User: What is the target?

Expert: It is 2-C-methyl-D-erythritol 2,4-cyclodiphosphate synthase, an enzyme of isoprenoid precursor synthesis. The site combines exposed loops with a charged, helical patch. All structures and binding effects here are model predictions, so experiments might show something different.

User: These are the sequences, numbered along each chain.

Target: MTNTRIGLGSDSHRFDAQRPLILGGVPIANADGLAGHSDADVLTHAIIDALLGAAALGDIGSHFPPDDPTWAGADSIDLLRRTVASLRERRYRVGNVDATVIAERPRLRPHVAAMRERLAQALEVPPDAVSVKASTAEGMGALGRGEGIHAQAIALIERLD

Starting binder, 63 residues: RQEAYLRELKRLKRNARRARRRFFANPRSEDLAEAYADAIVEMDAQISLIRELYESGEFRKPQ

Computed backbone of the complex, before any changes:
């Protein structure tokens, strides 16, 4: 018998040099940003998507529609906190999250610790329950040509009781 | 006192929103990114403190 569930999420956004770059709730200066109606935090979006999937609640677009002005310019960490609160109402807690960001630029290694801290705080878990990894696409395909950033996440949630 | 901690959180949220707007208006600025990141750290620390006080039973949960 198990009261654990897993979910998978993913998200991609094109580069837009006139936009800010936010990943995992961390502002990153002097880098091309990402296009979108929210802050385009592709990593946090993938994690939200994974959590919703684990609870079989659909996807991020159903909960935070891009055409709804309520969410225009939204802070994706606030959306993550709302998602975690919704899971708590359904008697789930977050167990752990494993995420990968695929980006040709910028270098993400200096920011990973801050991303883990901020994501863990929003998820209400210790930082060692959040893994964030970064890689390139090795020059292959749209991501390898530097057209944007992709993120994938797996989340485990646990039923309380 | 519980009201004082919640009032401080409201202040830190306002500060973070202002720093965010400045960074979004000039996203290449390292100074503005750092100021926003600093505001985030302060706000998140206050959130965590309030959460710990609820979990320890020192604060009563709102209705």
């Amino acid at each position: 018998m198990t009261n654990t569930r897993i979910g998978l999420g993913s998200d991609s956004h094109r580069f837009d040099a006139q936009r800010p770059l936010i990943l995992g709730g961390v502002p990153i200066a002097n880098a091309d940003g990402l296009a979108g109606h929210s802050d385009a935090d592709v990593l946090t979006h993938a994690i939200i998507d994974a959590l919703l999937g684990a609870a079989a609640l659909g996807d991020i677009g159903s909960h935070f529609p891009p055409d709804d002005p309520t969410w225009a310019g939204a802070d994706s960490i606030d959306l993550l906190r709302r998602t975690v609160a919704s899971l708590r109402e359904r008697r789930y807690r977050v167990g752990n999250v494993d995420a990968t960001v695929i980006a040709e630029r910028p270098r993400l290694r200096p920011h990973v610790a801050a991303m883990r801290e901020r994501l863990a705080q929003a998820l209400e878990v210790p930082p060692d329950a959040v893994s964030v990894k970064a890689s390139t696409a090795e020059g292959m395909g749209a991501l390898g040509r530097g057209e944007g950033i992709h993120a994938q996440a797996i989340a485990l949630i646990e039923r309380l009781d | 006192r519980q009201e004082a901690y919640l009032r401080e959180l409201k202040r830190l949220k306002r500060n973070a929103r202002r720093a965010r707007r400045r960074f979004f208006a000039n996203p290449r600025s390292e100074d503005l990114a750092e100021a926003y990141a600093d505001a985030i750290v302060e706000m998140d620390a206050q959130i965590s403190l309030i959460r710990e006080l609820y979990e320890s039973g020192e604060f009563r949960k709102p209705q």

How do they meet?

Expert: The binder's first helix and connecting loop face target loops containing Pro20, Ile22 and Asp39. Its second helix runs past target Ala29 and Pro27 toward Arg81, Arg118 and Gln121. Each mutant is compared with the working design, meaning the best so far.

User: What does F24M/I40R do?

Expert: Binder Phe24 rests against target Pro20, Ile22 and Asp39, and binder Ile40 against target Arg118. The mutant is a far poorer predicted binder, with no reliable placement. Losing the ring or putting arginine beside arginine could each be responsible.

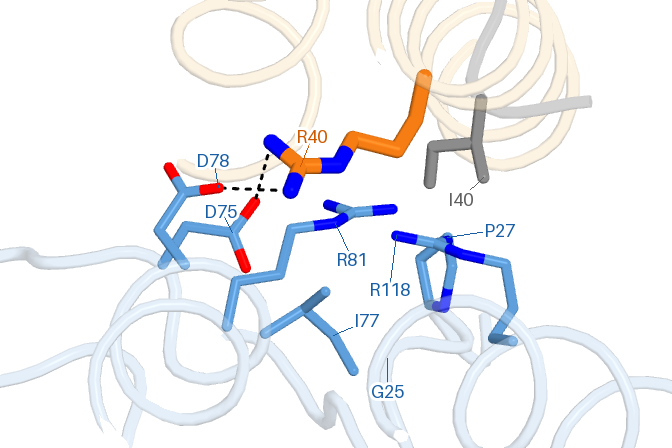
I40R near target Arg81 and Arg118, with the old side chain gray, the new one orange and target residues blue. Throughout, dashed lines are the polar contacts of just the one model drawn; the discussion ignores those that don't recur across predictions.

User: And K61R?

Expert: Binder Lys61, in the tail, has no lasting target contact. Computed binding is essentially unchanged. Arginine finds no partner either, and the working design stays.

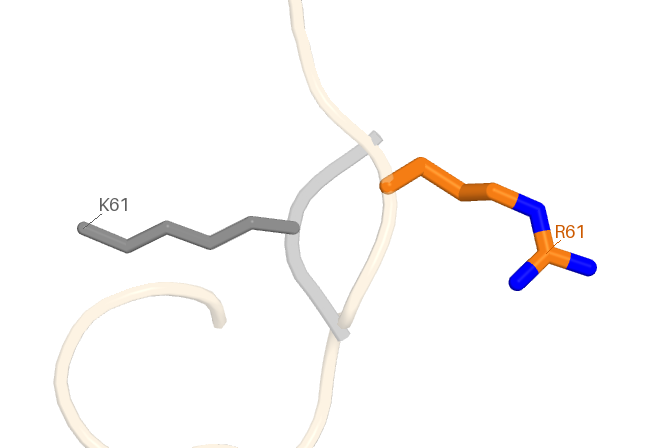
K61R, with no target residue close enough to draw.

User: What about E30W/R51H?

Expert: Binder Glu30 touches target Ala29, while binder Arg51 hydrogen-bonds to the backbone of target Gln121 and lies against Glu124. Computed binding goes down. Tryptophan reaches target Ala29 and Asn30, but histidine loses the hydrogen bond and only grazes Glu124. Either swap could carry the cost.

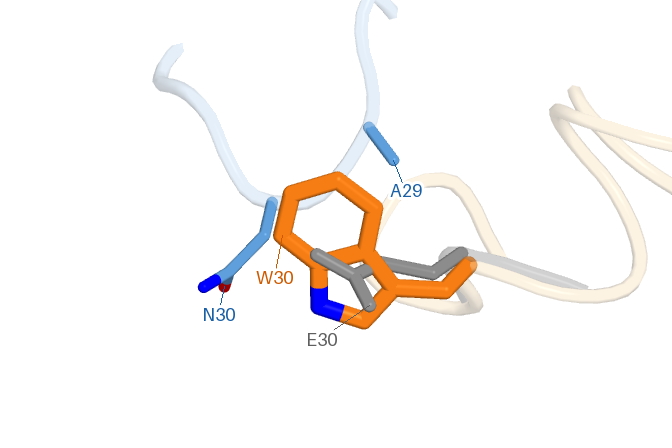
E30W beside target Ala29 and Asn30.

User: How does I40A/D44L fare?

Expert: Binder Ile40 leans on target Arg118. Binder Asp44 forms salt bridges with target Arg81 and Arg118, and its backbone hydrogen-bonds to Gln121. This mutant is predicted to bind much more weakly. Alanine loses contact, and leucine meets target Ile77 and Arg81 but cannot form salt bridges. Binder Arg51 also loses its hydrogen bond. Stripping both partners from target Arg118 probably hurts.

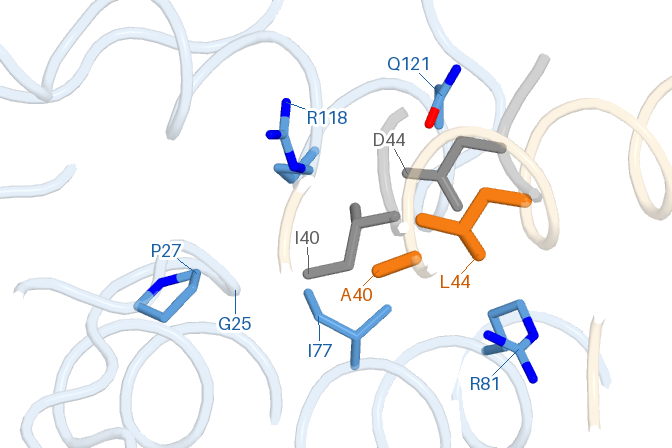
I40A/D44L among target Ile77, Arg81, Arg118 and Gln121.

User: What happens with F24Y/M43E?

Expert: Binder Phe24 contacts target Pro20, Ile22 and Asp39, and binder Met43 just brushes target Arg118. Computed binding holds about level, so neither swap is kept. Tyrosine retains only Pro20, glutamate has no stable partner, and binder Arg20 loses its salt bridge to target Asp39. A ring against Pro20 may be what matters most at position 24.

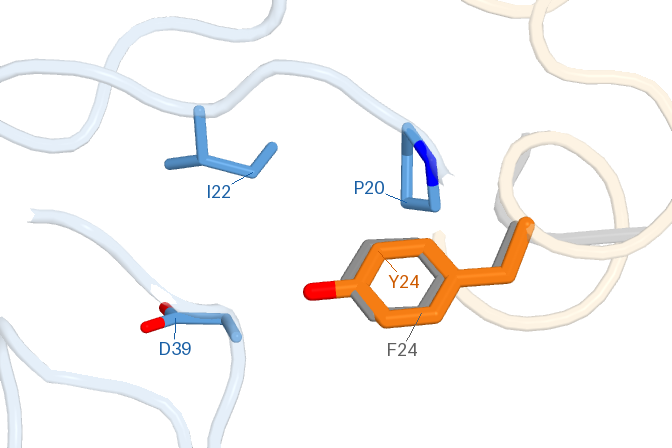
F24Y with target Pro20, Ile22 and Asp39.

User: And I40M/R51M?

Expert: Binder Ile40 meets target Arg118, and binder Arg51 meets target Glu124 and the Gln121 backbone. The result is a poorer predicted binder. Met40 adds target Pro27 to its contacts, while Met51 keeps Glu124 without the hydrogen bond. That lost bond or methionine's flexibility might outweigh the added contact.

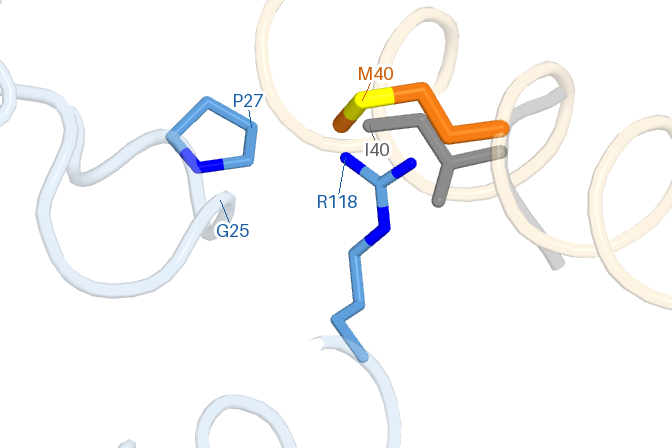
I40M near target Gly25, Pro27 and Arg118.

User: What does F24H do?

Expert: It replaces the binder ring lying against target Pro20, Ile22 and Asp39. Computed binding goes down. Histidine still touches Pro20 and Ile22, but binder Arg20 loses target Asp39 and binder Phe23 loses target Ile22. The tyrosine mutant lost that salt bridge without penalty, so histidine's smaller, more polar ring is the likelier cause.

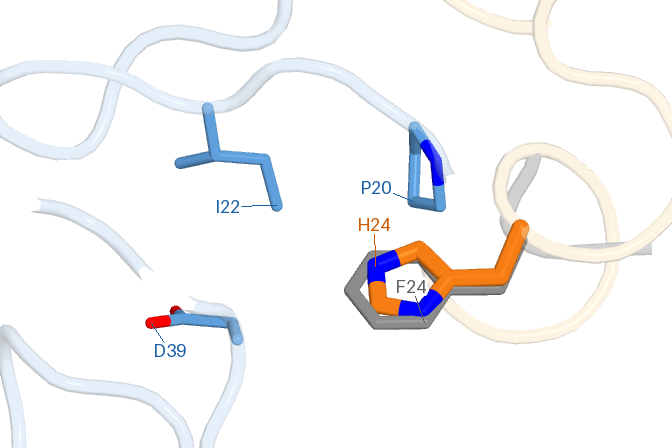
F24H facing target Pro20, Ile22 and Asp39.

User: How about P27K?

Expert: Binder Pro27, in the loop between the helices, sits against target Arg19 and Pro20. The mutant is predicted to bind far more weakly and has no trustworthy position on the target. Proline restricts the backbone, which may help shape the loop in this particular design.

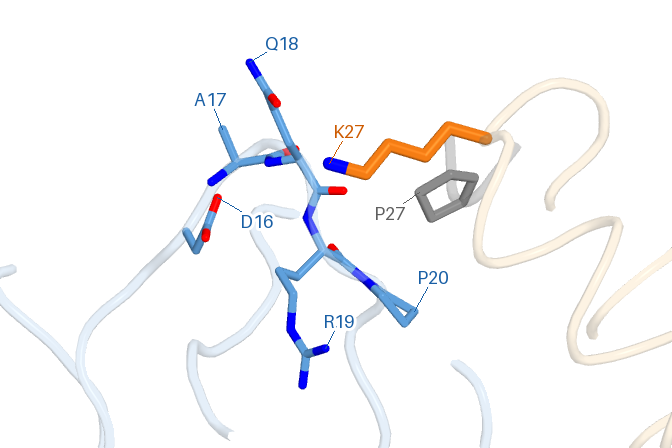
P27K overlaid on the working design's pose, near target Arg19 and Pro20.

User: And P27V?

Expert: The same binder proline, touching target Arg19 and Pro20, becomes valine. Computed binding goes down sharply, and the placement is uncertain. A small nonpolar side chain seems insufficient here, consistent with a role for proline's shape.

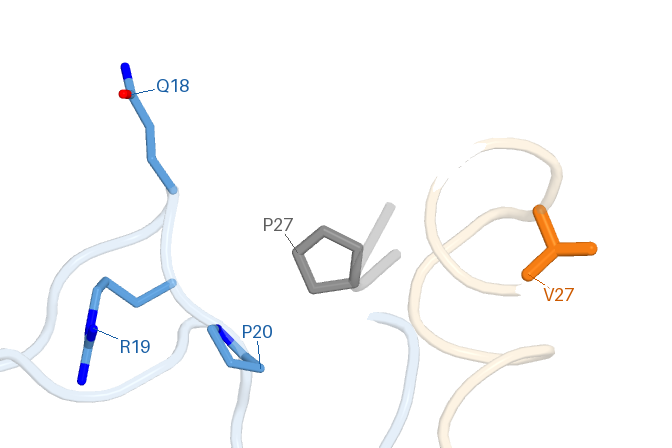
P27V overlaid on the working design's pose, beside target Gln18, Arg19 and Pro20.

User: What about R20L/D44N?

Expert: Binder Arg20 pairs with target Asp39, hydrogen-bonds to the Gly73 backbone and touches Asp75. Binder Asp44 bridges target Arg81 and Arg118. This is a much poorer predicted binder, with no dependable pose. Both swaps remove a charge that complements the target, a plausible cause, though their shares are unknown.

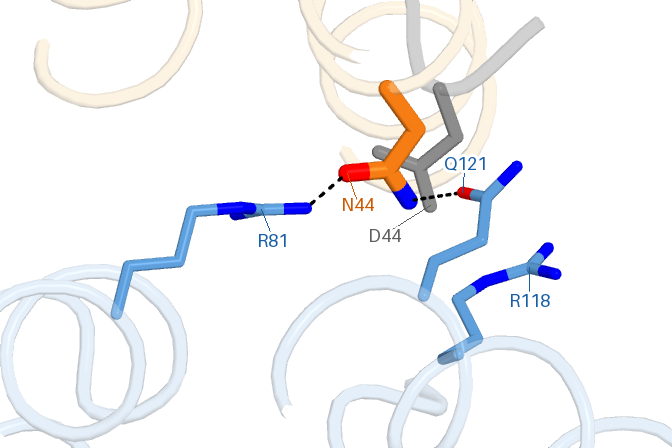
D44N with target Arg81, Arg118 and Gln121.

User: How does R20K/D44E compare?

Expert: Again the old binder residues are Arg20, paired with target Asp39, and Asp44, paired with target Arg81 and Arg118. Computed binding goes down steeply, and no convincing arrangement emerges. Both charges are preserved, so reach or hydrogen-bond geometry probably matters at one or both positions.

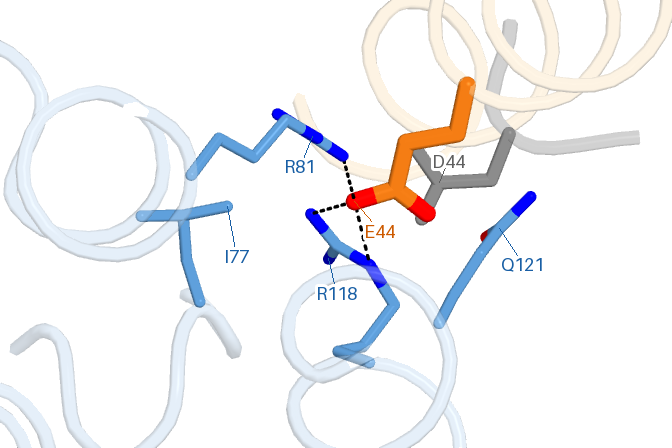
D44E near target Ile77, Arg81, Arg118 and Gln121.

User: And F24L/S29W?

Expert: Binder Phe24 covers target Pro20, Ile22 and Asp39, while binder Ser29 skims target Ala29. The pair is predicted to bind much more weakly, leaving the complex ill-defined. Leucine may be a poor substitute for the ring, or tryptophan may crowd the loop.

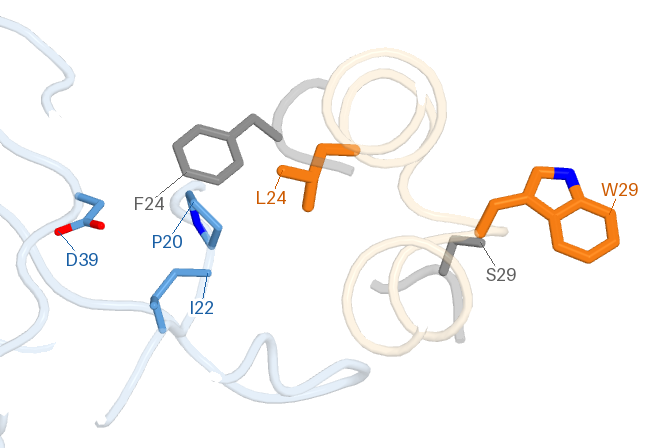
F24L/S29W overlaid on the working design's pose, with target Pro20, Ile22 and Asp39.

User: What does I40L do?

Expert: Binder Ile40 lies along target Arg118. Computed binding goes up, and this mutant becomes the working design. Leucine keeps that contact, while binder Arg20 and Phe24 both lose target Asp39. The contacts don't explain the gain. Leucine generally suits helices better than isoleucine, and may fit arginine's hydrocarbon stem more comfortably.

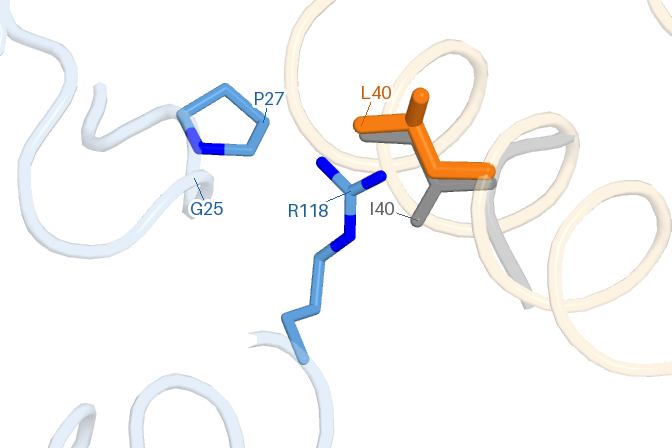
I40L beside target Gly25, Pro27 and Arg118.

User: What about L6E/N26D?

Expert: Neither binder Leu6 nor Asn26 maintains contact with the target. Computed binding hardly moves. The new acids make no lasting contact either, which probably explains it, and they are not kept.

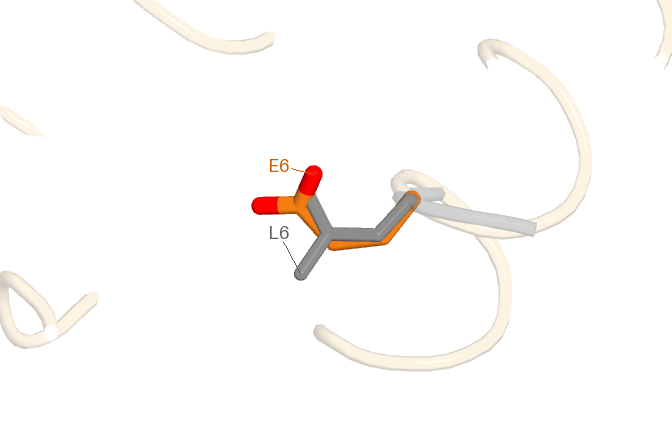
L6E, with no target residue within drawing range.

User: And P27K/A37K?

Expert: Binder Pro27 touches target Arg19 and Pro20, and binder Ala37 touches target Pro27. The mutant is predicted to bind about as tightly as the working design, which stays. Lys27 keeps proline's contacts and hydrogen-bonds to the backbones of target Ala17, Ala31 and Asn30, while Lys37 still meets target Pro27. Binder Arg28 loses its salt bridge to target Asp32. P27K was costly before, so Leu40, Lys37 or both may make the proline dispensable.

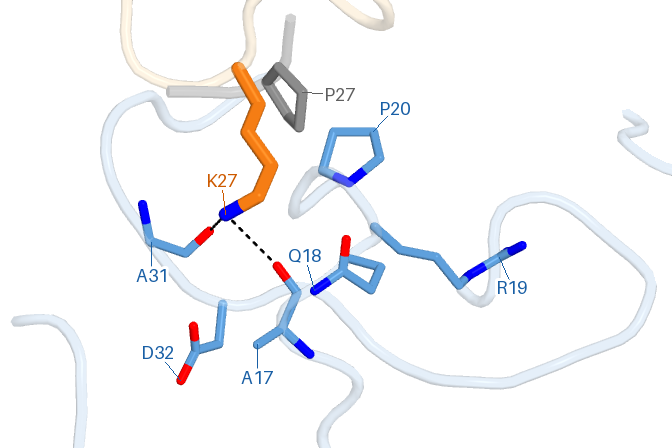
P27K among target Ala17, Arg19, Pro20 and Ala31.

User: How does F24Y/A37L fare?

Expert: Binder Phe24 now touches target Pro20 and Ile22, and binder Ala37 touches target Pro27. The mutant is a better predicted binder and becomes the working design. Tyrosine keeps only Pro20, while leucine spans target Val26 and Pro27. Binder Phe23 gains target Ala29 and binder Ile47 gains target Arg81, though contacts with target Arg19 and Asp32 disappear. Leucine's wider nonpolar coverage is a plausible reason, but neither swap appears alone.

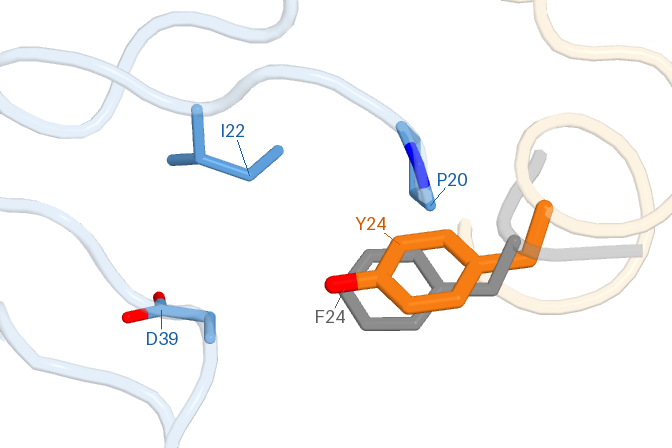
F24Y near target Pro20, Ile22 and Asp39.

User: What happens with R51N?

Expert: Binder Arg51 now forms a salt bridge with target Glu124 but sits near the like charge of target Arg81. Computed binding stays much the same, and the swap is not kept. Asparagine scarcely reaches Glu124, and binder Arg28 loses target Asn30. Giving up an attraction and a repulsion together may roughly cancel.

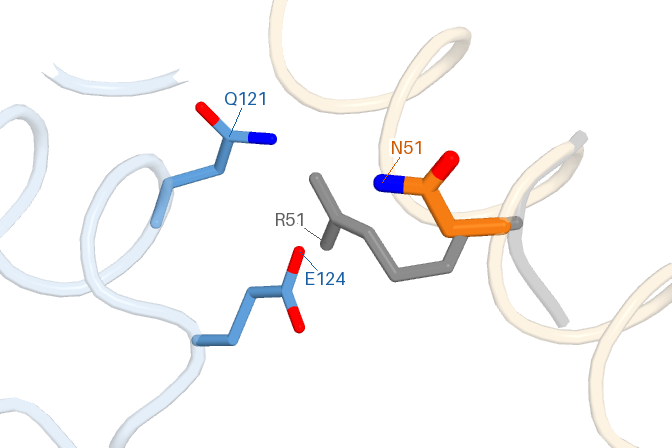
R51N with target Gln121 and Glu124.

User: And D44S/S48A?

Expert: Binder Asp44 bridges target Arg81 and Arg118 and contacts Gln121, to which binder Ser48 also hydrogen-bonds. This mutant is predicted to bind far more weakly. Ser44 still hydrogen-bonds to all three, but carries no charge, and Ala48 only brushes Gln121. Neutral hydrogen bonds probably cannot replace the salt bridges, although losing Ser48's hydroxyl may contribute.

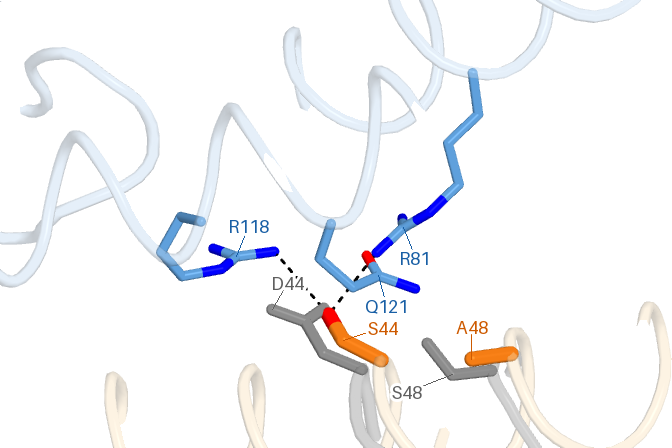
D44S/S48A facing target Arg81, Arg118 and Gln121.

User: Which design is best overall?

Expert: The one carrying F24Y/A37L/I40L. It is predicted to bind far more tightly than the starting binder, with a confidently modelled interface.

Final binder: RQEAYLRELKRLKRNARRARRRFYANPRSEDLAEAYLDALVEMDAQISLIRELYESGEFRKPQ

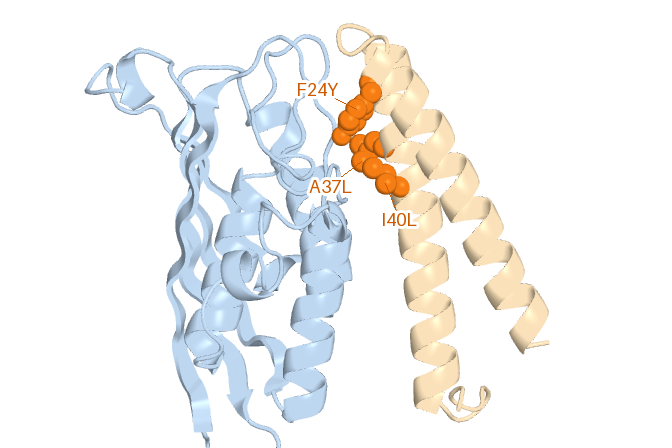
The final complex, with the target pale blue, the binder pale orange and changed side chains as orange spheres.

User: What does this target want from a binder?

Expert: The predictions favor aspartate at binder position 44, between target Arg81 and Arg118, with Leu40 against Arg118 and Ser48 bonding to Gln121. Every mutant replacing Asp44 has much lower computed binding, though each includes another swap.

At the target's loops, they favor nonpolar cover: binder Phe23 over target Pro20, Pro27 and Ala29, phenylalanine or tyrosine at binder position 24 against target Pro20, and binder Leu37 over target Val26 and Pro27. Binder Arg20, bonded to the target Gly73 backbone, is worth keeping, and proline is the safest choice at binder position 27. Binder position 51 tolerates asparagine, and the swaps away from the interface offer nothing.

The predictions argue against histidine at binder position 24 and, less certainly because those swaps come in pairs, against removing that ring, putting arginine or alanine at 40, or changing the charge or length of Asp44.